# A minibinder against Protein Syd

We begin with an 88-residue minibinder lying against Protein Syd from Psychrosphaera.

The target: MSKNTDLTQAWTQFIQQWLTEADQVGFPEIEPDENWPSPCEFSEHGKTYWRPVLVDEHTDVALGFANVEEALGITLNQQFIEFFTLYFADGINAVHDKGPLQFLQAWSQSDFERLQQNVIGHLLMKHKLKQSPTLFFAVTDEDDLNLVIDNSTGEVCLEYVGKPPHEVVAPDLASFIRKAKPVVKG

The starting binder: LRRDGKHRPYGPRLELSQEELKALYADLEAVADRIEAELRAAPEGDIEHRATIESALLVIRKPMKRVKRHIDSGEFDPDGLRRRGDDD

Co-folded model of the target and the binder:
């Protein structure tokens, strides 16, 4: 269930900007994948498009990470949880002072389960490498360079695969989102 | 990032050797064993906590199966353990 928090305010404003731009330039077209249906899909004139949709309007079950937290004995950053449980969407392109990026989102409830599994894999590997937990939320245009949240501090950082984060770019996810602009490709 | 699909793989793309995959599988097994013990120890009447533990077990067992499949077959799992350069 969404709350009126700093993160949900920032993310909702970003998604509304995306939707407003998509109304002007066209929604992105996709080829449907019958193995990955999503409430984000809609059809017009024989073609399929997508847009972000609220999780609460498209599932009976509250999405969360309590199972991940239980499995690993860890408490996850609240802004990370809110970011991945507010909307279903495809990857959302954006630009930020540090360059282009793509925000990750769950495509559907089934895809959210895959996200949970991948978060577990990531955190187990960080532990094996003797590194502090980080939480991925976006990819960049450089291979193996991701945007993550430092789970202990809440800071948004740049991180290469297999290495600890090397640069802080925002004090938290909500602040990072406020400086990003959506890029709609319709 | 799937080049022919709708979704990008979540999480890091690590190139893992057979030894690293077996080590990851062992780590997942240890987590699963602890969760199973926790479930056996949980009071029968603590319905909500038991449901969370059961869900935790399921979310561990799925990646265990994926890693095991990759170990046994050598095939790359595109859902999160895909080797660099093995796009489908």
């Amino acid at each position: 269930m969404s709350k009126n928090t700093d993160l949900t305010q920032a993310w909702t404003q970003f998604i509304q900007q995306w939707l407003t731009e998509a109304d002007q330039v066209g929604f992105p077209e996709i080829e449907p994948d019958e193995n990955w249906p999503s409430p984000c899909e809609f059809s017009e004139h024989g073609k399929t498009y997508w847009r972000p949709v609220l999780v609460d309007e498209h599932t009976d079950v509250a999405l969360g990470f309590a199972n991940v937290e239980e499995a690993l004995g860890i408490t996850l950053n609240q802004q990370f949880i809110e970011f991945f449980t507010l909307y279903f969407a495809d990857g959302i392109n954006a630009v930020h002072d540090k360059g282009p990026l793509q925000f990750l989102q769950a495509w559907s409830q089934s895809d959210f389960e895959r996200l949970q599994q991948n978060v577990i894999g990531h955190l187990l590997m960080k532990h094996k490498l003797k590194q502090s937990p980080t939480l991925f939320f976006a990819v960049t245009d450089e291979d193996d360079l991701n945007l993550v949240i430092d789970n202990s501090t809440g800071e948004v950082c740049l991180e290469y695969v297999g290495k600890p984060p090397h640069e802080v770019v925002a004090p938290d996810l909500a602040s990072f989102i406020r400086k990003a602009k959506p890029v709609v490709k319709g | 990032l799937r080049r022919d699909g709708k979704h990008r793989p979540y999480g890091p793309r690590l190139e893992l050797s057979q030894e690293e995959l077996k080590a990851l599988y062992a780590d997942l097994e240890a987590v699963a064993d602890r969760i199973e013990a926790e479930l056996r120890a949980a009071p029968e009447g603590d319905i909500e906590h038991r449901a969370t533990i059961e869900s935790a077990l399921l979310v561990i067992r799925k990646p265990m199966k994926r890693v095991k499949r990759h170990i046994d077959s050598g095939e790359f799992d595109p859902d999160g353990l895909r080797r660099r350069g093995d796009d489908d």

The binder's opening loop sets Y10 among the target's D111, R114 and L115, then runs past target H122 and M125. Its first two helices cover the target's helical surface around A71, Q117 and L124, and its third reaches target N118.

Every structure and outcome here is computed, not measured. We compare each variant with the template, the best design so far. Edited positions are always the binder's, and the residues they touch are the target's.

## The opening loop and neighboring helices

We first change L to Y at position 14 and G to E at position 80. L14 rests against M125 and V161, while G80, in the third helix, grazes N118. The pair leaves the predicted hold on the target far tighter, and this becomes the template.

Y14 keeps the hydrophobic contacts and adds a hydrogen bond to H122, whereas E80 finds no steady partner. Tyrosine, which offers both a ring and a hydroxyl, is the likelier contributor, although the whole pose also shifts.

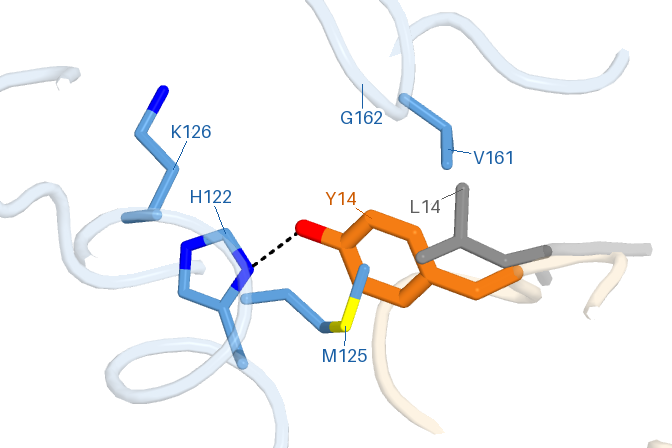
L to Y at position 14, with the old side chain gray, the new one orange, and target residues including H122, M125 and V161 blue. Dashes in these pictures mark polar contacts in a single prediction; some don't hold up in repeat predictions, and the text doesn't count them.

Next come Y to N at position 10 and I to E at position 53. Y10 lies against L104, R114 and L115 and hydrogen-bonds to D111; I53, in the second helix, touches E70. As a result of these edits, predicted affinity is neither gained nor lost to any real extent, so we keep the template.

N10 still bonds to D111 and contacts R114 and L115, which may make the ring dispensable. E53 puts a negative charge beside E70 without an evident net cost.

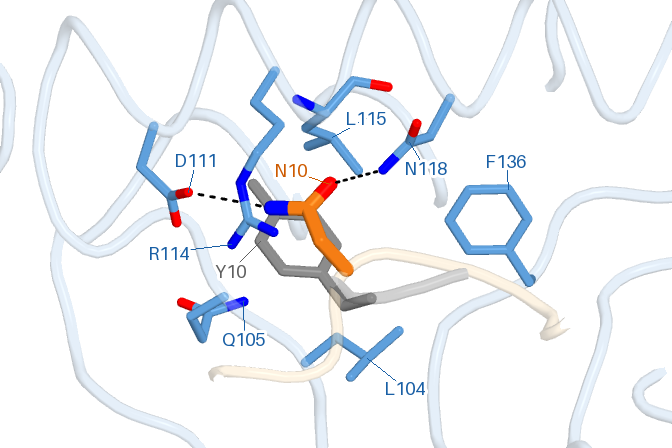
Y to N at position 10, among target D111, R114, L115 and N118.

Now take L to R at position 16, where the loop's leucine leans on M125. The predicted consequence for complex formation is a large loss.

Arginine hardly reaches M125, and the binder's Y10 loses hydrogen bonds to the target backbone. A charged side chain is probably a poor partner for this methionine, and the disturbance seems to travel along the loop.

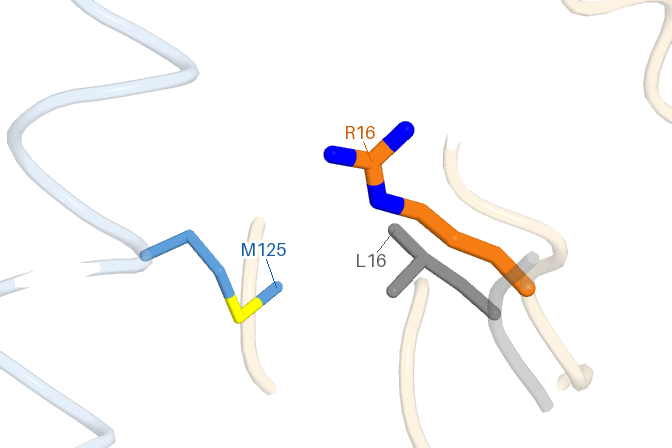
L to R at position 16, beside target M125.

We then change R to G at position 3 and S to Y at position 55. R3 only brushes Q102, while S55, in the second helix, hydrogen-bonds to N67. Computed affinity turns out far lower.

G3 has no steady contact, and Y55 merely skims N67 without the bond. Tyrosine may be too bulky for serine's place, but we cannot separate that from added flexibility at position 3.

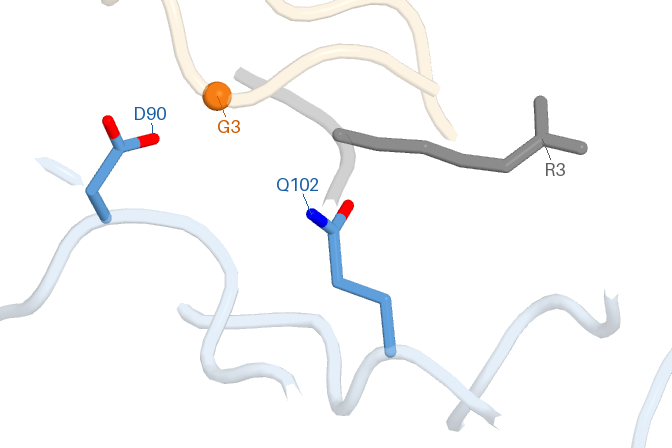
R to G at position 3 near target D90 and Q102, with the old binder laid onto the new pose.

Consider G to Y at position 11 with L to F at position 28. G11 lightly touches L104 and F136, and L28, in the first helix, meets L124. Introducing both keeps predicted affinity about level, and the template stays.

The pose shifts, and Y11 settles against L104, R114 and L115, bonding to D111, while the binder's Y10 gives up some contacts there. One tyrosine apparently substitutes for the other. F28 still meets L124.

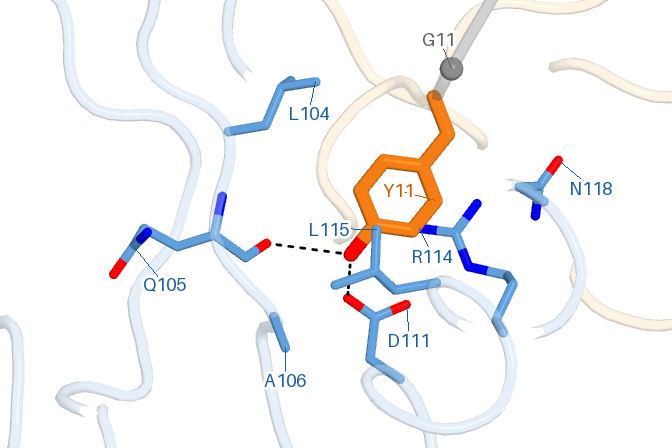
G to Y at position 11, among target L104, D111, R114 and L115.

Another variant changes R to Y at position 8 and P to L at position 12. R8 has no steady partner, while P12 nestles against H122, F136 and V161. These edits leave the modelled hold far looser.

Y8 just grazes R114, and L12 leaves proline's patch for a faint contact with N118. Proline's rigid ring plausibly shapes the loop to fit, though neither edit is tested alone.

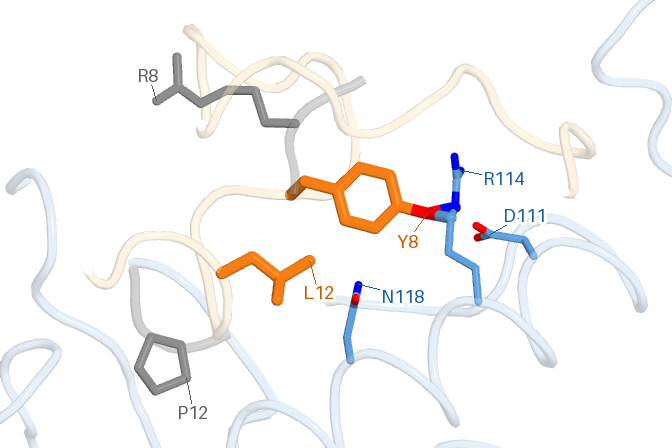
P to L at position 12 and R to Y at position 8 near target D111, R114 and N118, with the old binder laid onto the new pose.

Earlier in the loop, we change K to F at position 6, where lysine lies against W107. As a result, expected affinity is essentially neither gained nor lost, and the edit is set aside.

F6 keeps W107 and adds I30. The contacts do not explain why that extra packing brings no benefit.

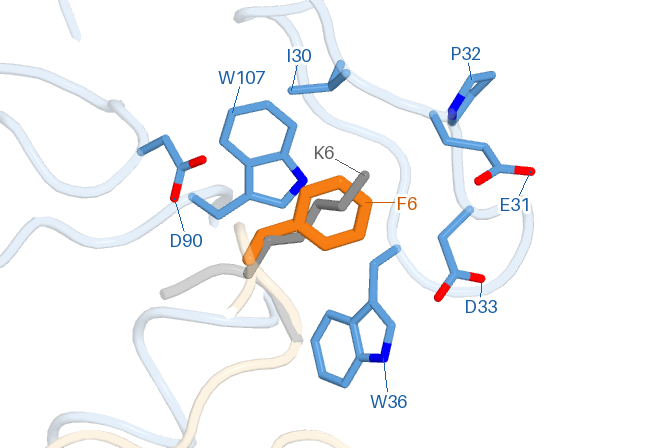
K to F at position 6, near target I30, W36 and W107.

## Around the target's Q117 and D111

In the second helix, we change P to L at position 63, where proline touches Q117. The predicted consequence for complex formation is a gain, and we carry this forward as the template.

L63 reaches I120 as well as Q117, and the binder's R66 gains a hydrogen bond to N118. Leucine probably supplies more hydrophobic surface, and removing proline may also ease the helix.

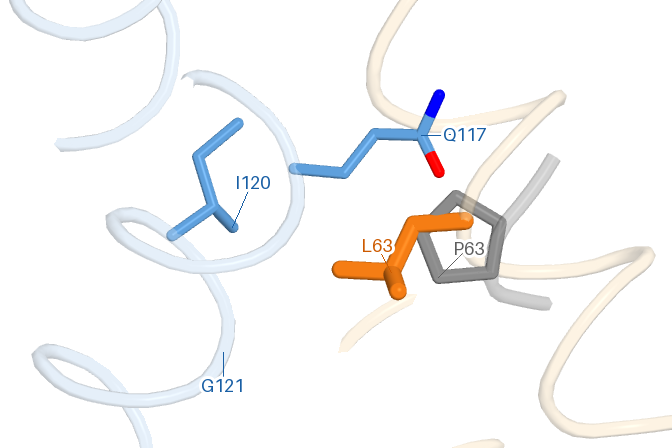
P to L at position 63, facing target Q117, I120 and G121.

Now we pair R to M at position 8 with L to F at position 63. R8 lacks a steady contact, and L63 touches Q117 and I120. Predicted affinity turns out roughly unchanged, so the template stands.

M8 finds W36 and R114, and F63 extends to G121, but the binder's P12, L16 and L24 each lose some packing. The gains and losses may cancel.

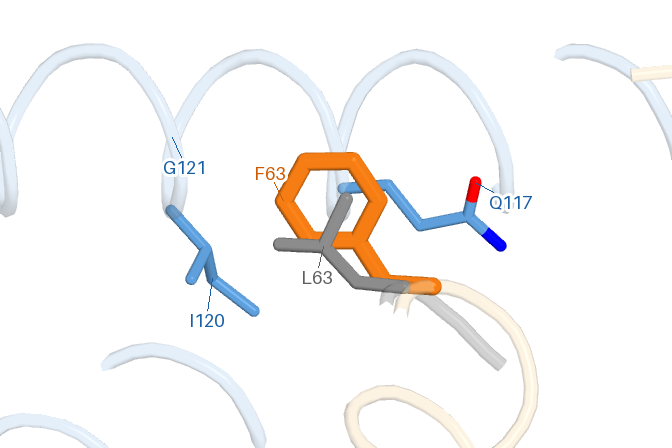
L to F at position 63, facing target Q117, I120 and G121.

Back in the loop, we change L to M at position 1 and Y to W at position 10. L1 touches P100; Y10 bonds to D111 and lies against R114 and L115. Introducing the pair keeps computed affinity about where it is, and neither edit is retained.

M1 has no steady contact, while W10 reaches F84, L104 and Q105. Tyrosine, asparagine and tryptophan all hydrogen-bond to D111 here, which suggests that this bond matters more than size.

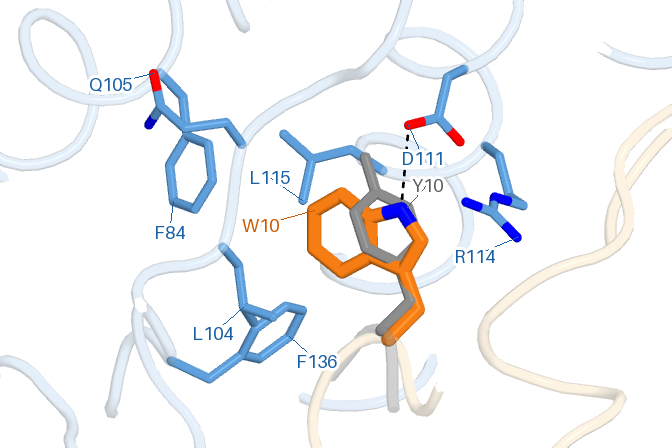
Y to W at position 10, among target F84, L104, D111 and L115.

## The third helix, the tail and the surrounding contacts

We turn to R to W at position 82 and R to G at position 83, where the third helix ends. R82 brushes R114, and R83 has no steady partner. The edits leave the predicted hold tighter, and both enter the template.

W82 lies over G121, and the backbone at positions 82 and 83 bonds to N118 and R114 respectively. Having no side chain, the target's glycine may leave room for a broad ring, though either edit could contribute.

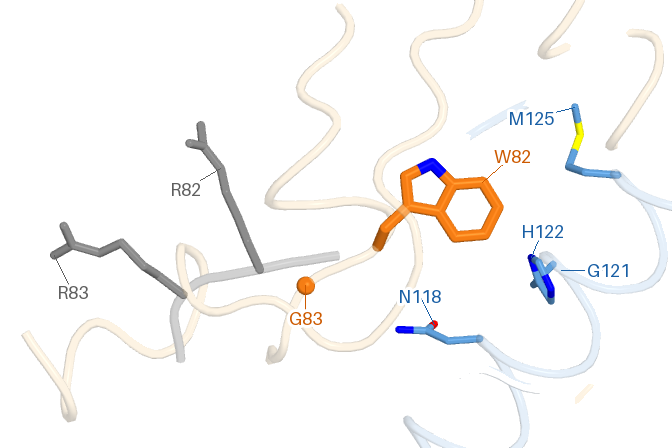
R to W at position 82 and R to G at position 83 near target N118, G121 and H122, with the old binder laid onto the new pose.

Next are P to M at position 9 and W to Y at position 82. P9 rests on V139, while W82 covers G121 and bonds to N118 through its backbone. As a result of these edits, predicted affinity is lost.

M9 only skims L104, and Y82 keeps the backbone bond but loses G121. Either missing packing contact could account for the decline.

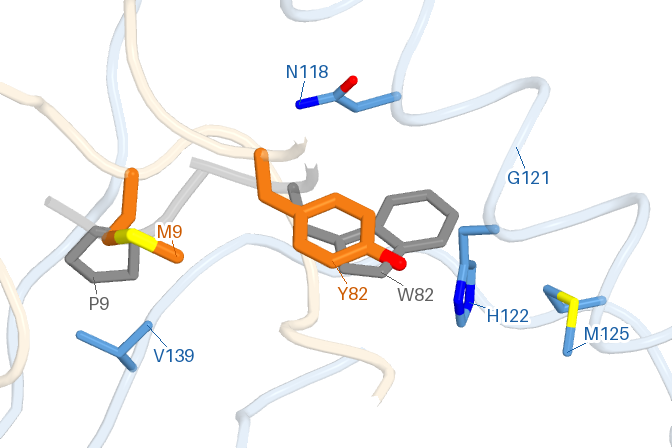
W to Y at position 82 and P to M at position 9, with target N118, G121 and V139.

We now change Y to L at position 14 and L to Y at position 81. Y14 bonds to H122 and touches M125, V161 and G162; L81 grazes R114 and N118. Modelled affinity turns out lower.

L14 retains only M125 and V161, and Y81 makes no steady contact. This again points to tyrosine's bond with H122, although both comparisons at position 14 include a second edit.

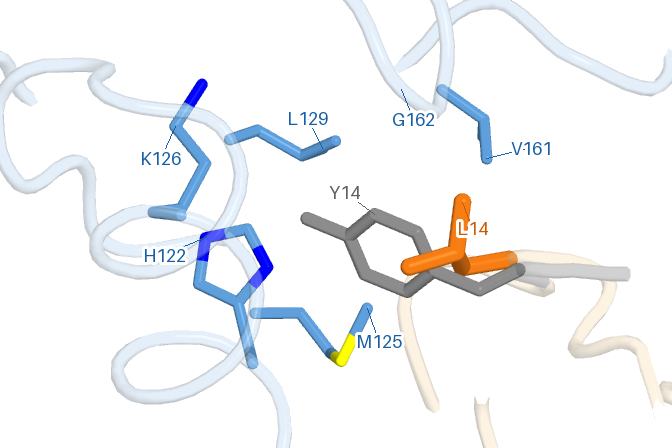
Y to L at position 14, beside target H122, M125, V161 and G162.

Take R to M at position 34 with K to A at position 62. R34, in the first helix, bonds to the backbone of A71; K62, in the second, forms a salt bridge with E113 and touches Q117. Introducing both keeps expected affinity much the same, and the template is unchanged.

Both polar links disappear, though A62 still touches Q117. Such links may be worth little where water competes for them.

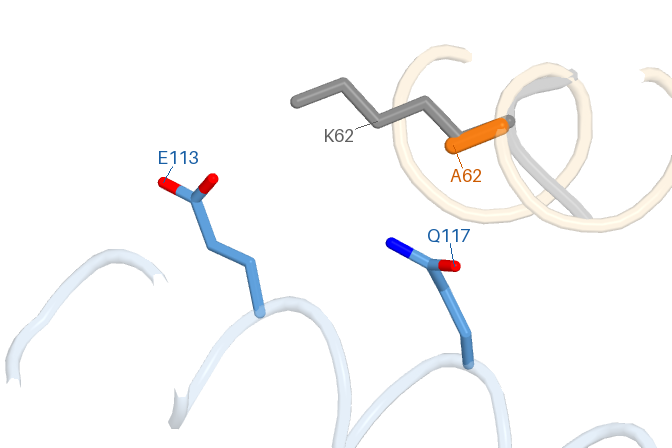
K to A at position 62, near target E113 and Q117.

We also change R to E at position 8 and G to I at position 83. In this template, R8 forms a salt bridge with D90, and the backbone of G83 bonds to R114. The pair leaves the predicted hold about as it was and is not carried forward.

E8 has no steady partner, and I83 only brushes R114. Neither lost link seems essential, though new contacts from the binder's L1 may compensate.

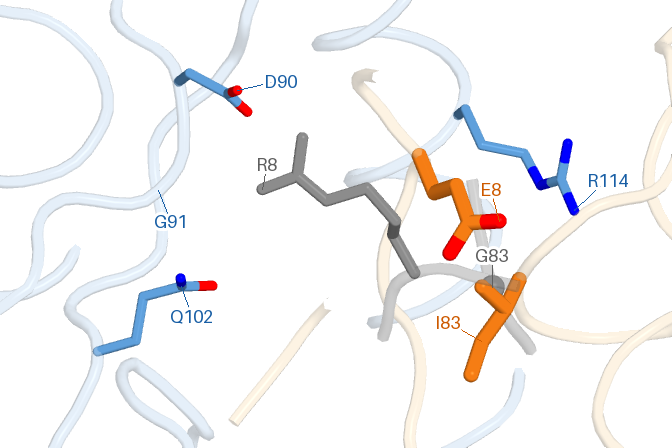
G to I at position 83 and R to E at position 8, with target D90 and R114.

## The whole interface

The best design carries Y14, L63, E80, W82 and G83. It is predicted to bind far better than the start, with a confidently modelled interface.

Its sequence: LRRDGKHRPYGPRYELSQEELKALYADLEAVADRIEAELRAAPEGDIEHRATIESALLVIRKLMKRVKRHIDSGEFDPDELWGRGDDD

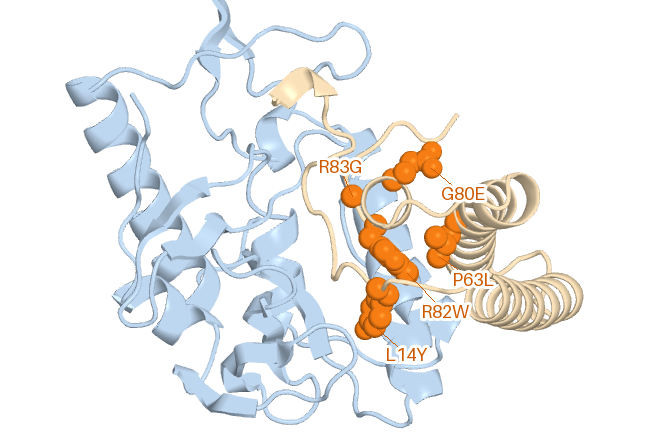
The final complex, with the target pale blue, the binder pale orange, and side chains that differ from the start as orange spheres.

So what does this target want? In the binder's loop, the predictions favor a hydrogen-bonding side chain at position 10 for target D111, and leucine at 16 against M125. On the evidence of paired edits, they also favor proline at 12, possibly proline at 9, and tyrosine at 14 to reach H122.

On the binder's helices, they favor a hydrophobic side chain such as leucine at 63 beside target Q117, probably tryptophan at 82 over G121, and probably a small polar residue at 55 for N67. The salt bridges from positions 8 and 62 appear optional. The predictions argue against arginine at 16, and caution against replacing the loop prolines or placing a bulky ring at 55.